The target is a lipocalin/cytosolic fatty-acid binding domain-containing protein.

Target sequence: MTSTEMKAVKGLDLERYMGRWYEIASFPSRFQPKDGVDTRATYTLNPDGTVHVLNETWNGGKRGFIQGSAYKADPKSDEAKLKVKFFVPPFLPVIPVTGDYWVLYIDPEYQHAVIGQPSRSYLWILSRTAHMEEETYKQLVEKAVEEGYDVSKLHKTPQSDTPPESNTAPDDTKGVWWLKSIFGK

Starting minibinder sequence: MTLKEMLDKIREYAKTDPEFRELFKAFMQYDDDFDIDDFTEENFLEEYGNDGFLISGLKALVEWQERKKAQ

In silico complex, binder last:
Amino acid sequence: MTSTEMKAVKGLDLERYMGRWYEIASFPSRFQPKDGVDTRATYTLNPDGTVHVLNETWNGGKRGFIQGSAYKADPKSDEAKLKVKFFVPPFLPVIPVTGDYWVLYIDPEYQHAVIGQPSRSYLWILSRTAHMEEETYKQLVEKAVEEGYDVSKLHKTPQSDTPPESNTAPDDTKGVWWLKSIFGK
Amino acid sequence: MTLKEMLDKIREYAKTDPEFRELFKAFMQYDDDFDIDDFTEENFLEEYGNDGFLISGLKALVEWQERKKAQ
Repeated sequence: MTSTEMKAVKGLDLERYMGRWYEIASFPSRFQPKDGVDTRATYTLNPDGTVHVLNETWNGGKRGFIQGSAYKADPKSDEAKLKVKFFVPPFLPVIPVTGDYWVLYIDPEYQHAVIGQPSRSYLWILSRTAHMEEETYKQLVEKAVEEGYDVSKLHKTPQSDTPPESNTAPDDTKGVWWLKSIFGK
Repeated sequence: MTLKEMLDKIREYAKTDPEFRELFKAFMQYDDDFDIDDFTEENFLEEYGNDGFLISGLKALVEWQERKKAQ
């Protein structure tokens, strides 16, 4: 019996899922800088049950970030299937970009996650810590293969031993790193 | 709207409105040698498939253009 239908985890504890996730690997994407390092996401649960999303990356020593929101695609379902919405760069008309965010795997301790969607155009390997043991990484990649991904496209994201601070520094304007990826090196 | 309808509108708007064309090129990461007549359903599906993030942004661009024209 062969199944091509992608399955999201059931019963995700959304409160436990909140906080910081480091990107260990992902597919190259038009929405992420090619030379980005220390890429990470921070999720915060809002009082209305939606999720505030902060994605950060560093390119050439400069912090880039984008903010968005996420919500359950079907509030009545116990499947970890969310929609994520971002607004694209500030010197263009605001362009909302919405896509599917399915948690394909989460370990019992909520330390490692695999994120994808039915189109299989995007894949993220996430961890609570900036580095992942190779055996754990191989196990997460195997989860993606089980869900029908071609993992030959994965790129490991460089992560510093001491993650950079985001709290007070002036940063690049919202989405500037995205535009440098589009228009320049 | 269907994917084909969206792409047909994009080709028309990019030919007739330079502001739309520049936004479209920036969103798609196309350079100056891009040929808008190649932006067809067949080529789109071959290169991008059913990329939901990409399609949602393109729909928003079309809707933005149509709101601008309705003024």

Every structure and outcome described here was predicted by a model, and none was measured in an experiment.

The first design combined F27T, D51N, L54M and S56E, and according to the structural model it bound far more weakly than the starting binder. No reliable complex emerged. Originally, the binder's Phe27 lay against the target's Phe31, Ile95 and Val97, while Asp51 hydrogen-bonded to target Tyr122, Leu54 met Arg30, and Ser56 hydrogen-bonded to the Thr98 backbone. Losing a large ring from a hydrophobic patch was plausibly costly, but no single mutation could be blamed.

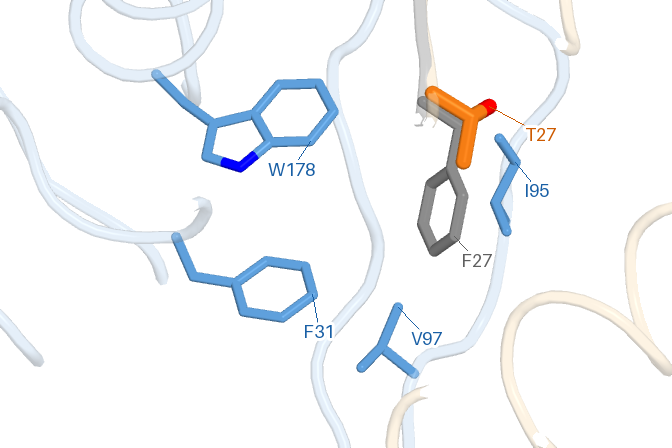
F27T overlaid on the earlier pose near target Phe31, Ile95 and Val97, with the old side chain gray, the new one orange and target residues blue. Here and below, any dashes link polar atoms that lie close in one sampled model; the description keeps to bonds found in a majority of the models.

F53M underperformed the starting binder in predicted binding. Phe53, in the binder's fourth helix, had nestled among target Phe31, Val97, Thr98, Gly99 and Tyr122. Methionine kept most of those neighbors but lost Thr98, suggesting that a flexible chain filled the site less well than a flat ring.

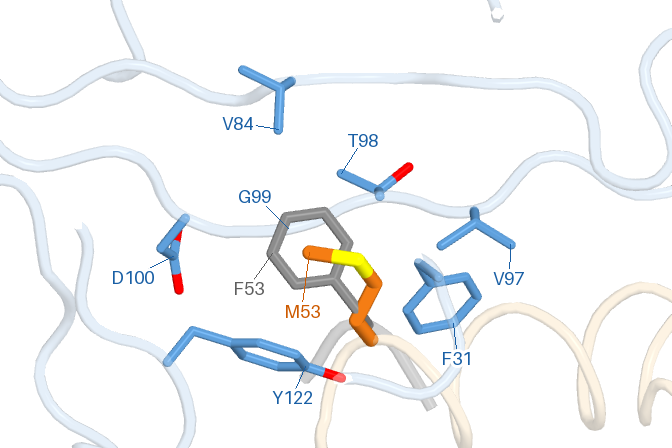
F53M with target Phe31, Val97, Thr98, Gly99 and Tyr122.

With the starting binder still the baseline, F27Y, Q29E, G57N and A60S sharply lowered predicted affinity. The model could not place this variant with confidence. Binder residues 27, 57 and 60 had all faced the target's nonpolar Ile95–Val97 stretch, and Gln29 had rested against its Arg30 and Ile182. Adding polarity beside that stretch may have hurt, though the mutations were not separated.

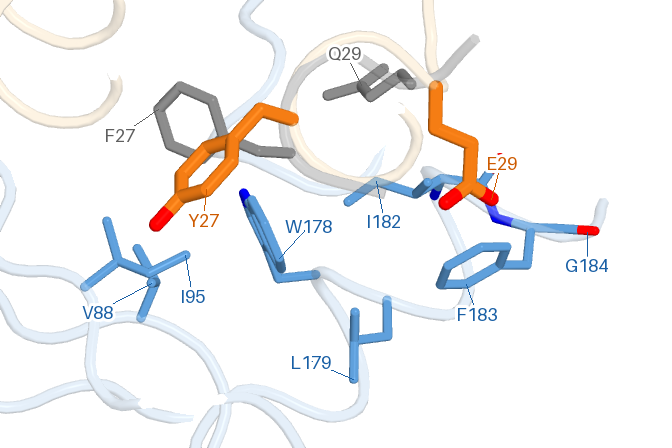
F27Y and Q29E overlaid on the earlier pose near target Val88, Ile95, Trp178 and Ile182.

For this binder, A14V, E46K, L54V and A60Y together helped predicted binding. Positions 14 and 46 had no lasting contact with the target before or after, and Val54 only grazed target Arg30. In the fourth helix, Tyr60 reached target Ile95 as well as the Pro96 that alanine had touched. The binder's Phe27 also gained target Val88, and Phe53 formed a backbone hydrogen bond with Thr98. Credit belonged to the set, which was carried forward as the best design so far.

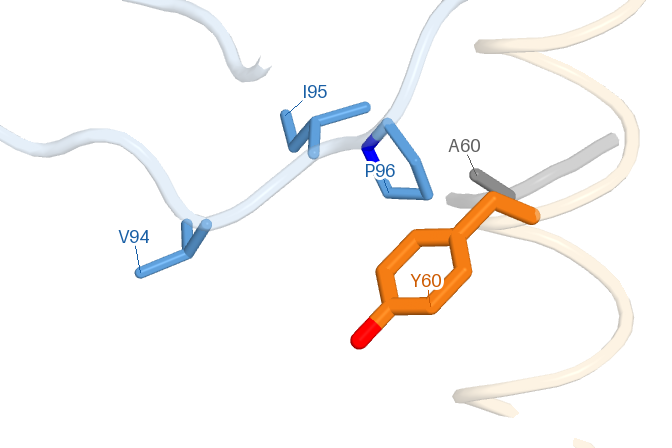
A60Y with target Val94, Ile95 and Pro96.

According to the model, F27P greatly decreased binding. It left no dependable pose. Proline removed the ring that had covered target Val88, Ile95 and Val97, and because it cannot donate a backbone hydrogen bond, it may also have distorted the binder's second helix.

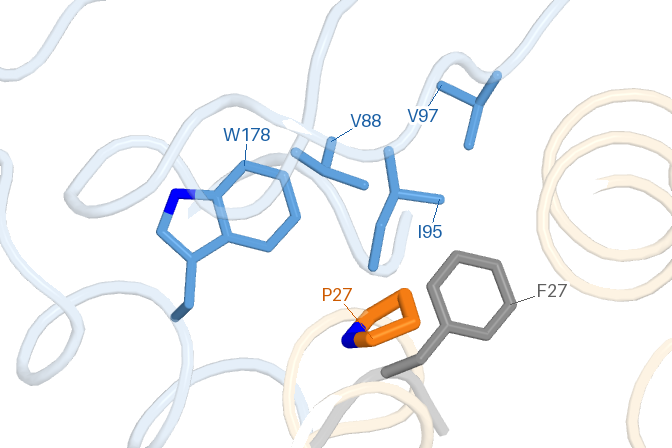
F27P with target Val88, Ile95 and Val97.

F53H fell far short of the best design so far in predicted binding. Histidine lost target Phe86 and the backbone hydrogen bond with Thr98, and the binder shifted. Its residues 28 and 29 gave up hydrogen bonds to target Arg30, while Asp51 gained a salt bridge there and new contacts formed with target Trp177. A smaller, more polar ring apparently suited this largely hydrophobic site poorly.

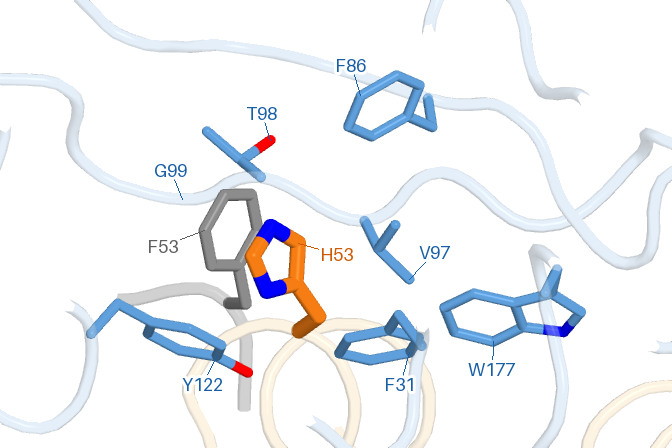
F53H with target Phe31, Phe86, Val97, Thr98 and Tyr122.

Against the same baseline, Y60L lowered predicted affinity steeply. No convincing complex was found. Tyrosine had lain over target Ile95 and Pro96, and since leucine is also hydrophobic, the result hinted that shape mattered here too.

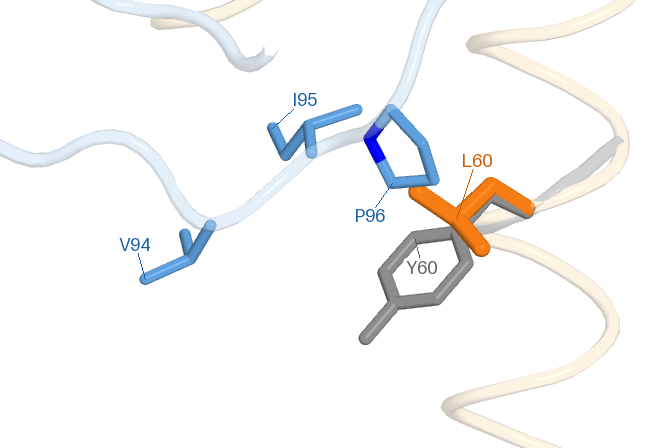
Y60L overlaid on the earlier pose near target Val94, Ile95 and Pro96.

The combination of Q29K, F53E, S56K and Y60F severely hindered predicted binding. The model settled on no trustworthy arrangement. The binder's Gln29 had hydrogen-bonded to target Arg30 and Ser181, Ser56 had bonded to the Thr98 backbone, and Tyr60 had covered Ile95 and Pro96. A charge in Phe53's hydrophobic site was a likely liability, but nothing could be concluded about Y60F alone.

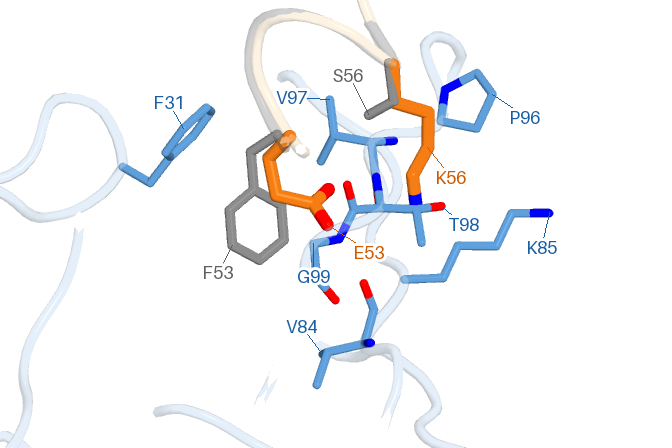
F53E and S56K overlaid on the earlier pose near target Phe31, Val97, Thr98 and Gly99.

In the structural model, the reversion Y60A decreased binding. Alanine kept target Pro96 but lost Ile95, and the binder's Phe27 and Leu61 lost Val88 and Ile95, respectively. This supported a role for Tyr60 in the earlier gain. Alanine cost less than leucine had, so fit probably mattered more than bulk.

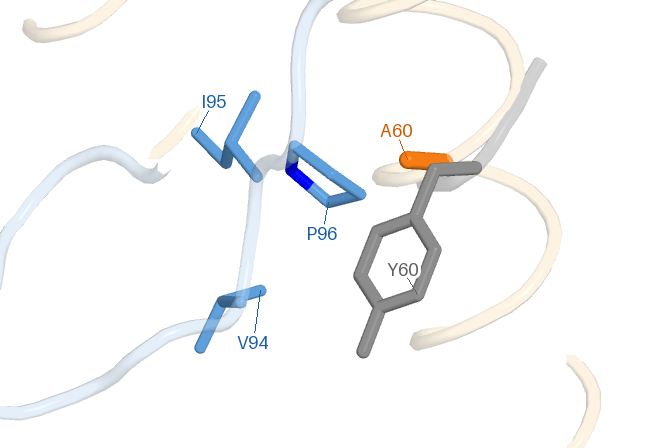
Y60A with target Val94, Ile95 and Pro96.

A26L outperformed the best design so far in predicted binding. In the binder's second helix, alanine had only brushed target Trp178 and Ile182, whereas leucine reached Pro89. That hydrophobic contact seemingly outweighed the loss of the backbone hydrogen bond between binder Phe53 and target Thr98. The mutation was kept.

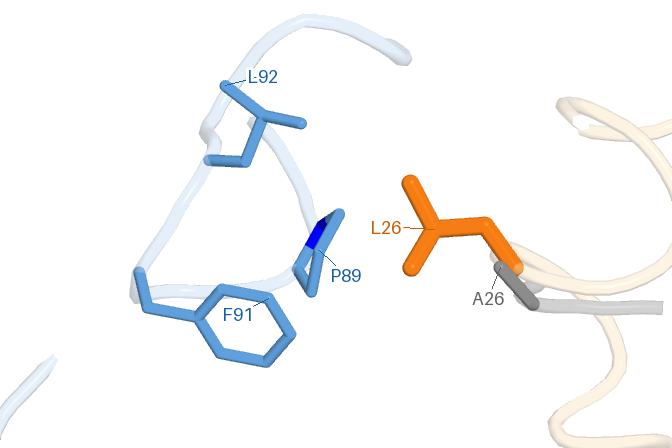
A26L with target Pro89, Phe91 and Leu92.

From this new baseline, Y30L raised predicted affinity. The binder's Tyr30, in a loop, had made no consistent contact, and leucine merely skimmed target Ile182. Elsewhere, binder Val54 gained target Phe31 and Ser56 settled against Thr98, so the benefit may have been indirect. Leu30 was carried forward too.

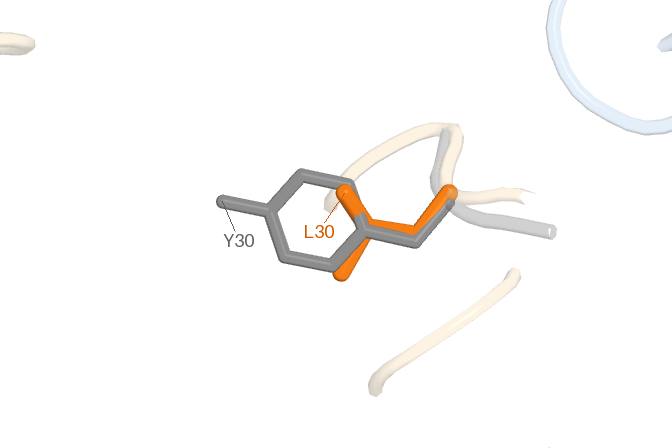
Y30L with the old binder overlaid on the new pose and no target residue close enough to be drawn.

For this binder, L61F was predicted to hinder binding badly. Both side chains touched target Ile95 from the fourth helix. The binder's Leu26 lost target Pro89, while Gln29 gained Ile182 and Tyr48 gained Arg30. The larger ring may have nudged the interface, but these changes did not readily explain so large a drop.

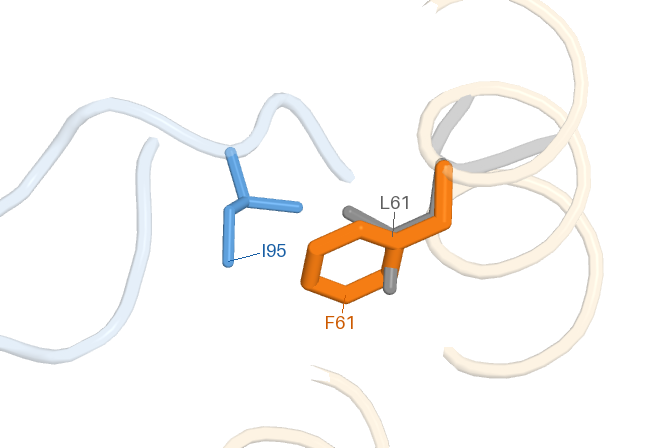
L61F with target Ile95.

According to the model, F53G weakened binding drastically. The binder no longer had a well-defined position. Glycine left nothing to fill the space among target Phe31, Phe86, Val97 and Tyr122, and could also have loosened the helix.

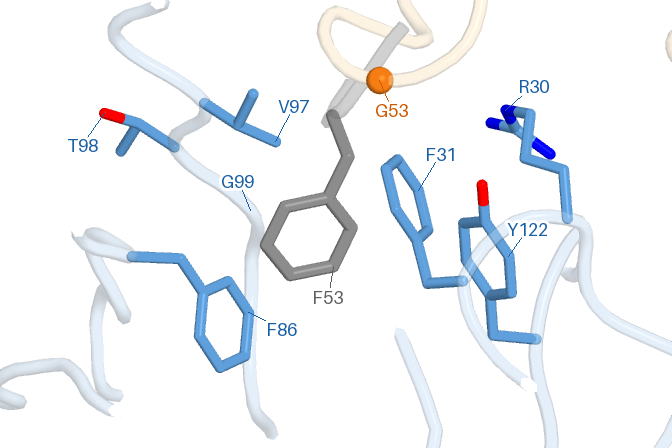
F53G with target Phe31, Phe86, Val97 and Tyr122.

D51Y ranked far below the best design so far in predicted binding. It too gave no credible pose. Asp51, in a binder loop, had sat against target Ser121 and hydrogen-bonded to Tyr122. A bulky, neutral ring probably could not reproduce that compact polar interaction.

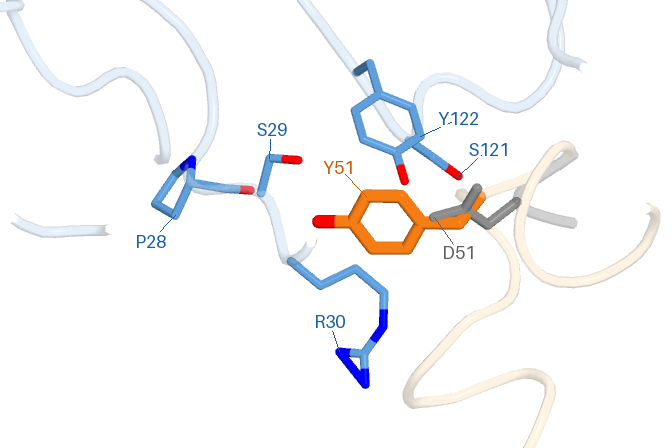
D51Y overlaid on the earlier pose near target Arg30, Ser121 and Tyr122.

With the baseline unchanged, L26R greatly lowered predicted affinity. By now the binder's Leu26 touched target Pro89 and Phe91, and its backbone hydrogen-bonded to Trp178. Arginine retained only Phe91. The pose moved, and although binder Trp64 gained target Pro93, Phe27 lost Val88 and Gln29 lost a hydrogen bond to Ser181. A long, charged side chain seemed ill suited to this nonpolar patch.

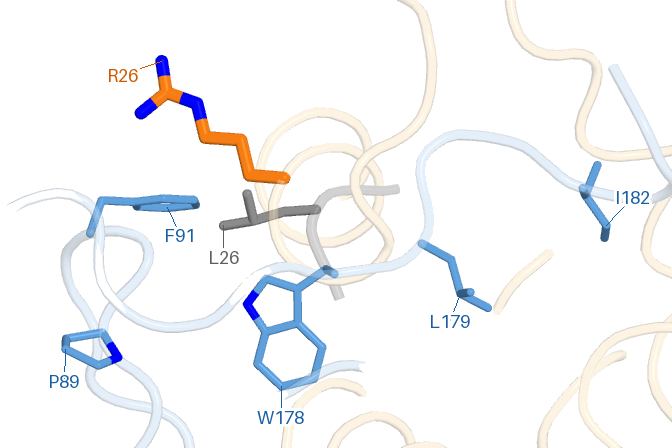
L26R with target Pro89, Phe91 and Trp178.

Together, L26I, Q29M, N50Y and V54H strongly hindered predicted binding. Ile26 kept target Phe91 but lost Pro89 and the bond to Trp178. Met29 lay against target Arg30, Trp178 and Ile182 without glutamine's hydrogen bonds. Tyr50 stayed marginal, His54 still met target Phe31, and binder Leu23 gained target Pro93. The losses at positions 26 and 29 were plausible causes, though neither was isolated.

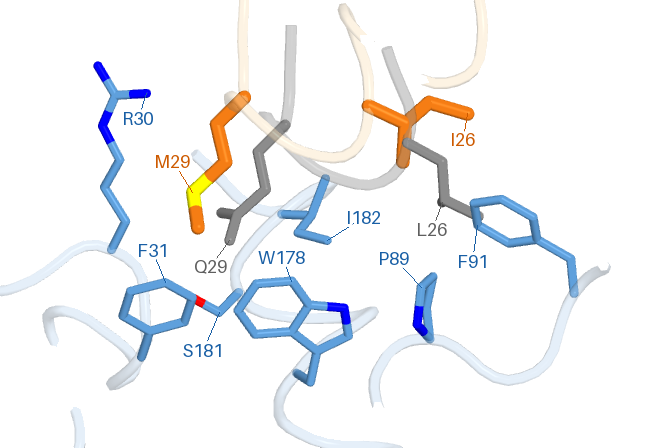
Q29M and L26I with target Arg30, Pro89, Phe91, Trp178 and Ser181.

In the model, F53Y decreased binding substantially. Tyrosine kept all of phenylalanine's neighbors and added a hydrogen bond to the backbone of target Asp100, so the contacts did not explain the result. One possibility is that burying the hydroxyl cost more than the bond repaid.

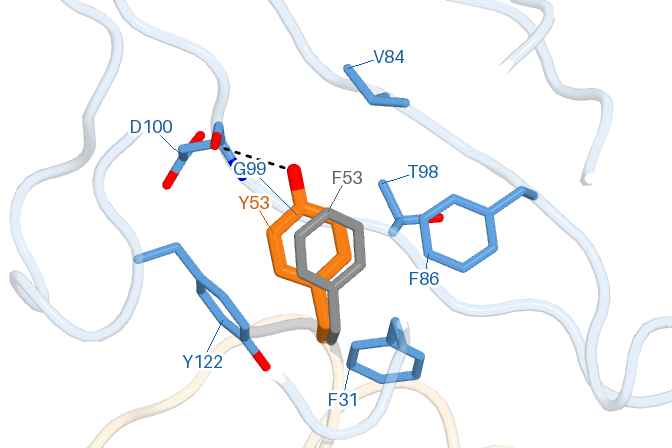
F53Y with target Phe31, Phe86, Asp100 and Tyr122.

The best design overall carried A14V, A26L, Y30L, E46K, L54V and A60Y. It had a confidently modelled interface and was predicted to bind far better than the starting binder.

Final sequence: MTLKEMLDKIREYVKTDPEFRELFKLFMQLDDDFDIDDFTEENFLKEYGNDGFVISGLKYLVEWQERKKAQ

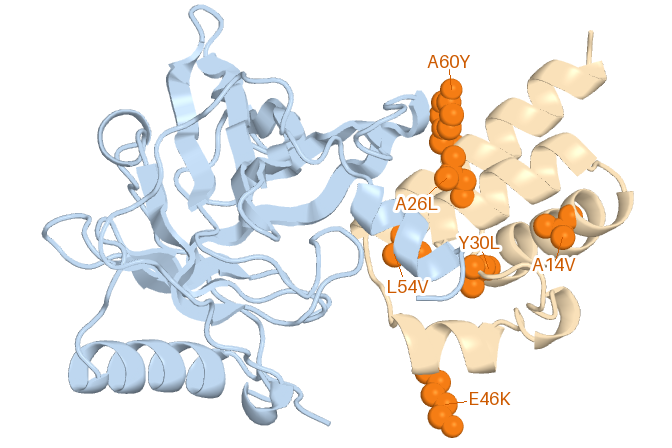
The final complex, with the target pale blue, the binder pale orange and side chains that differ from the start shown as orange spheres.

For this target, the predictions favor well-fitted hydrophobic side chains on the binder's second and fourth helices. Position 53 needs phenylalanine among target Phe31, Phe86, Val97 and Tyr122, since methionine, histidine, glycine and tyrosine all fared worse. Phe27 and Tyr60 cover the target's Ile95–Val97 stretch, with Leu61 alongside, and Leu26 extends the interface to target Pro89 and Phe91. Leucine is also preferred to tyrosine at binder position 30, despite little direct contact.

Around that core, the favored design keeps its polar links: binder Asp51 to target Tyr122, Gln29 to Arg30 and Ser181, Ser56 to the Thr98 backbone, and Asp31 to Lys185. Of these binder residues, only Asp51 was mutated alone. The predictions argue against charge at position 26, proline at 27, a bulky ring at 51 or 61, and leucine or alanine at 60. They also caution that an extra hydrogen bond need not make a better design.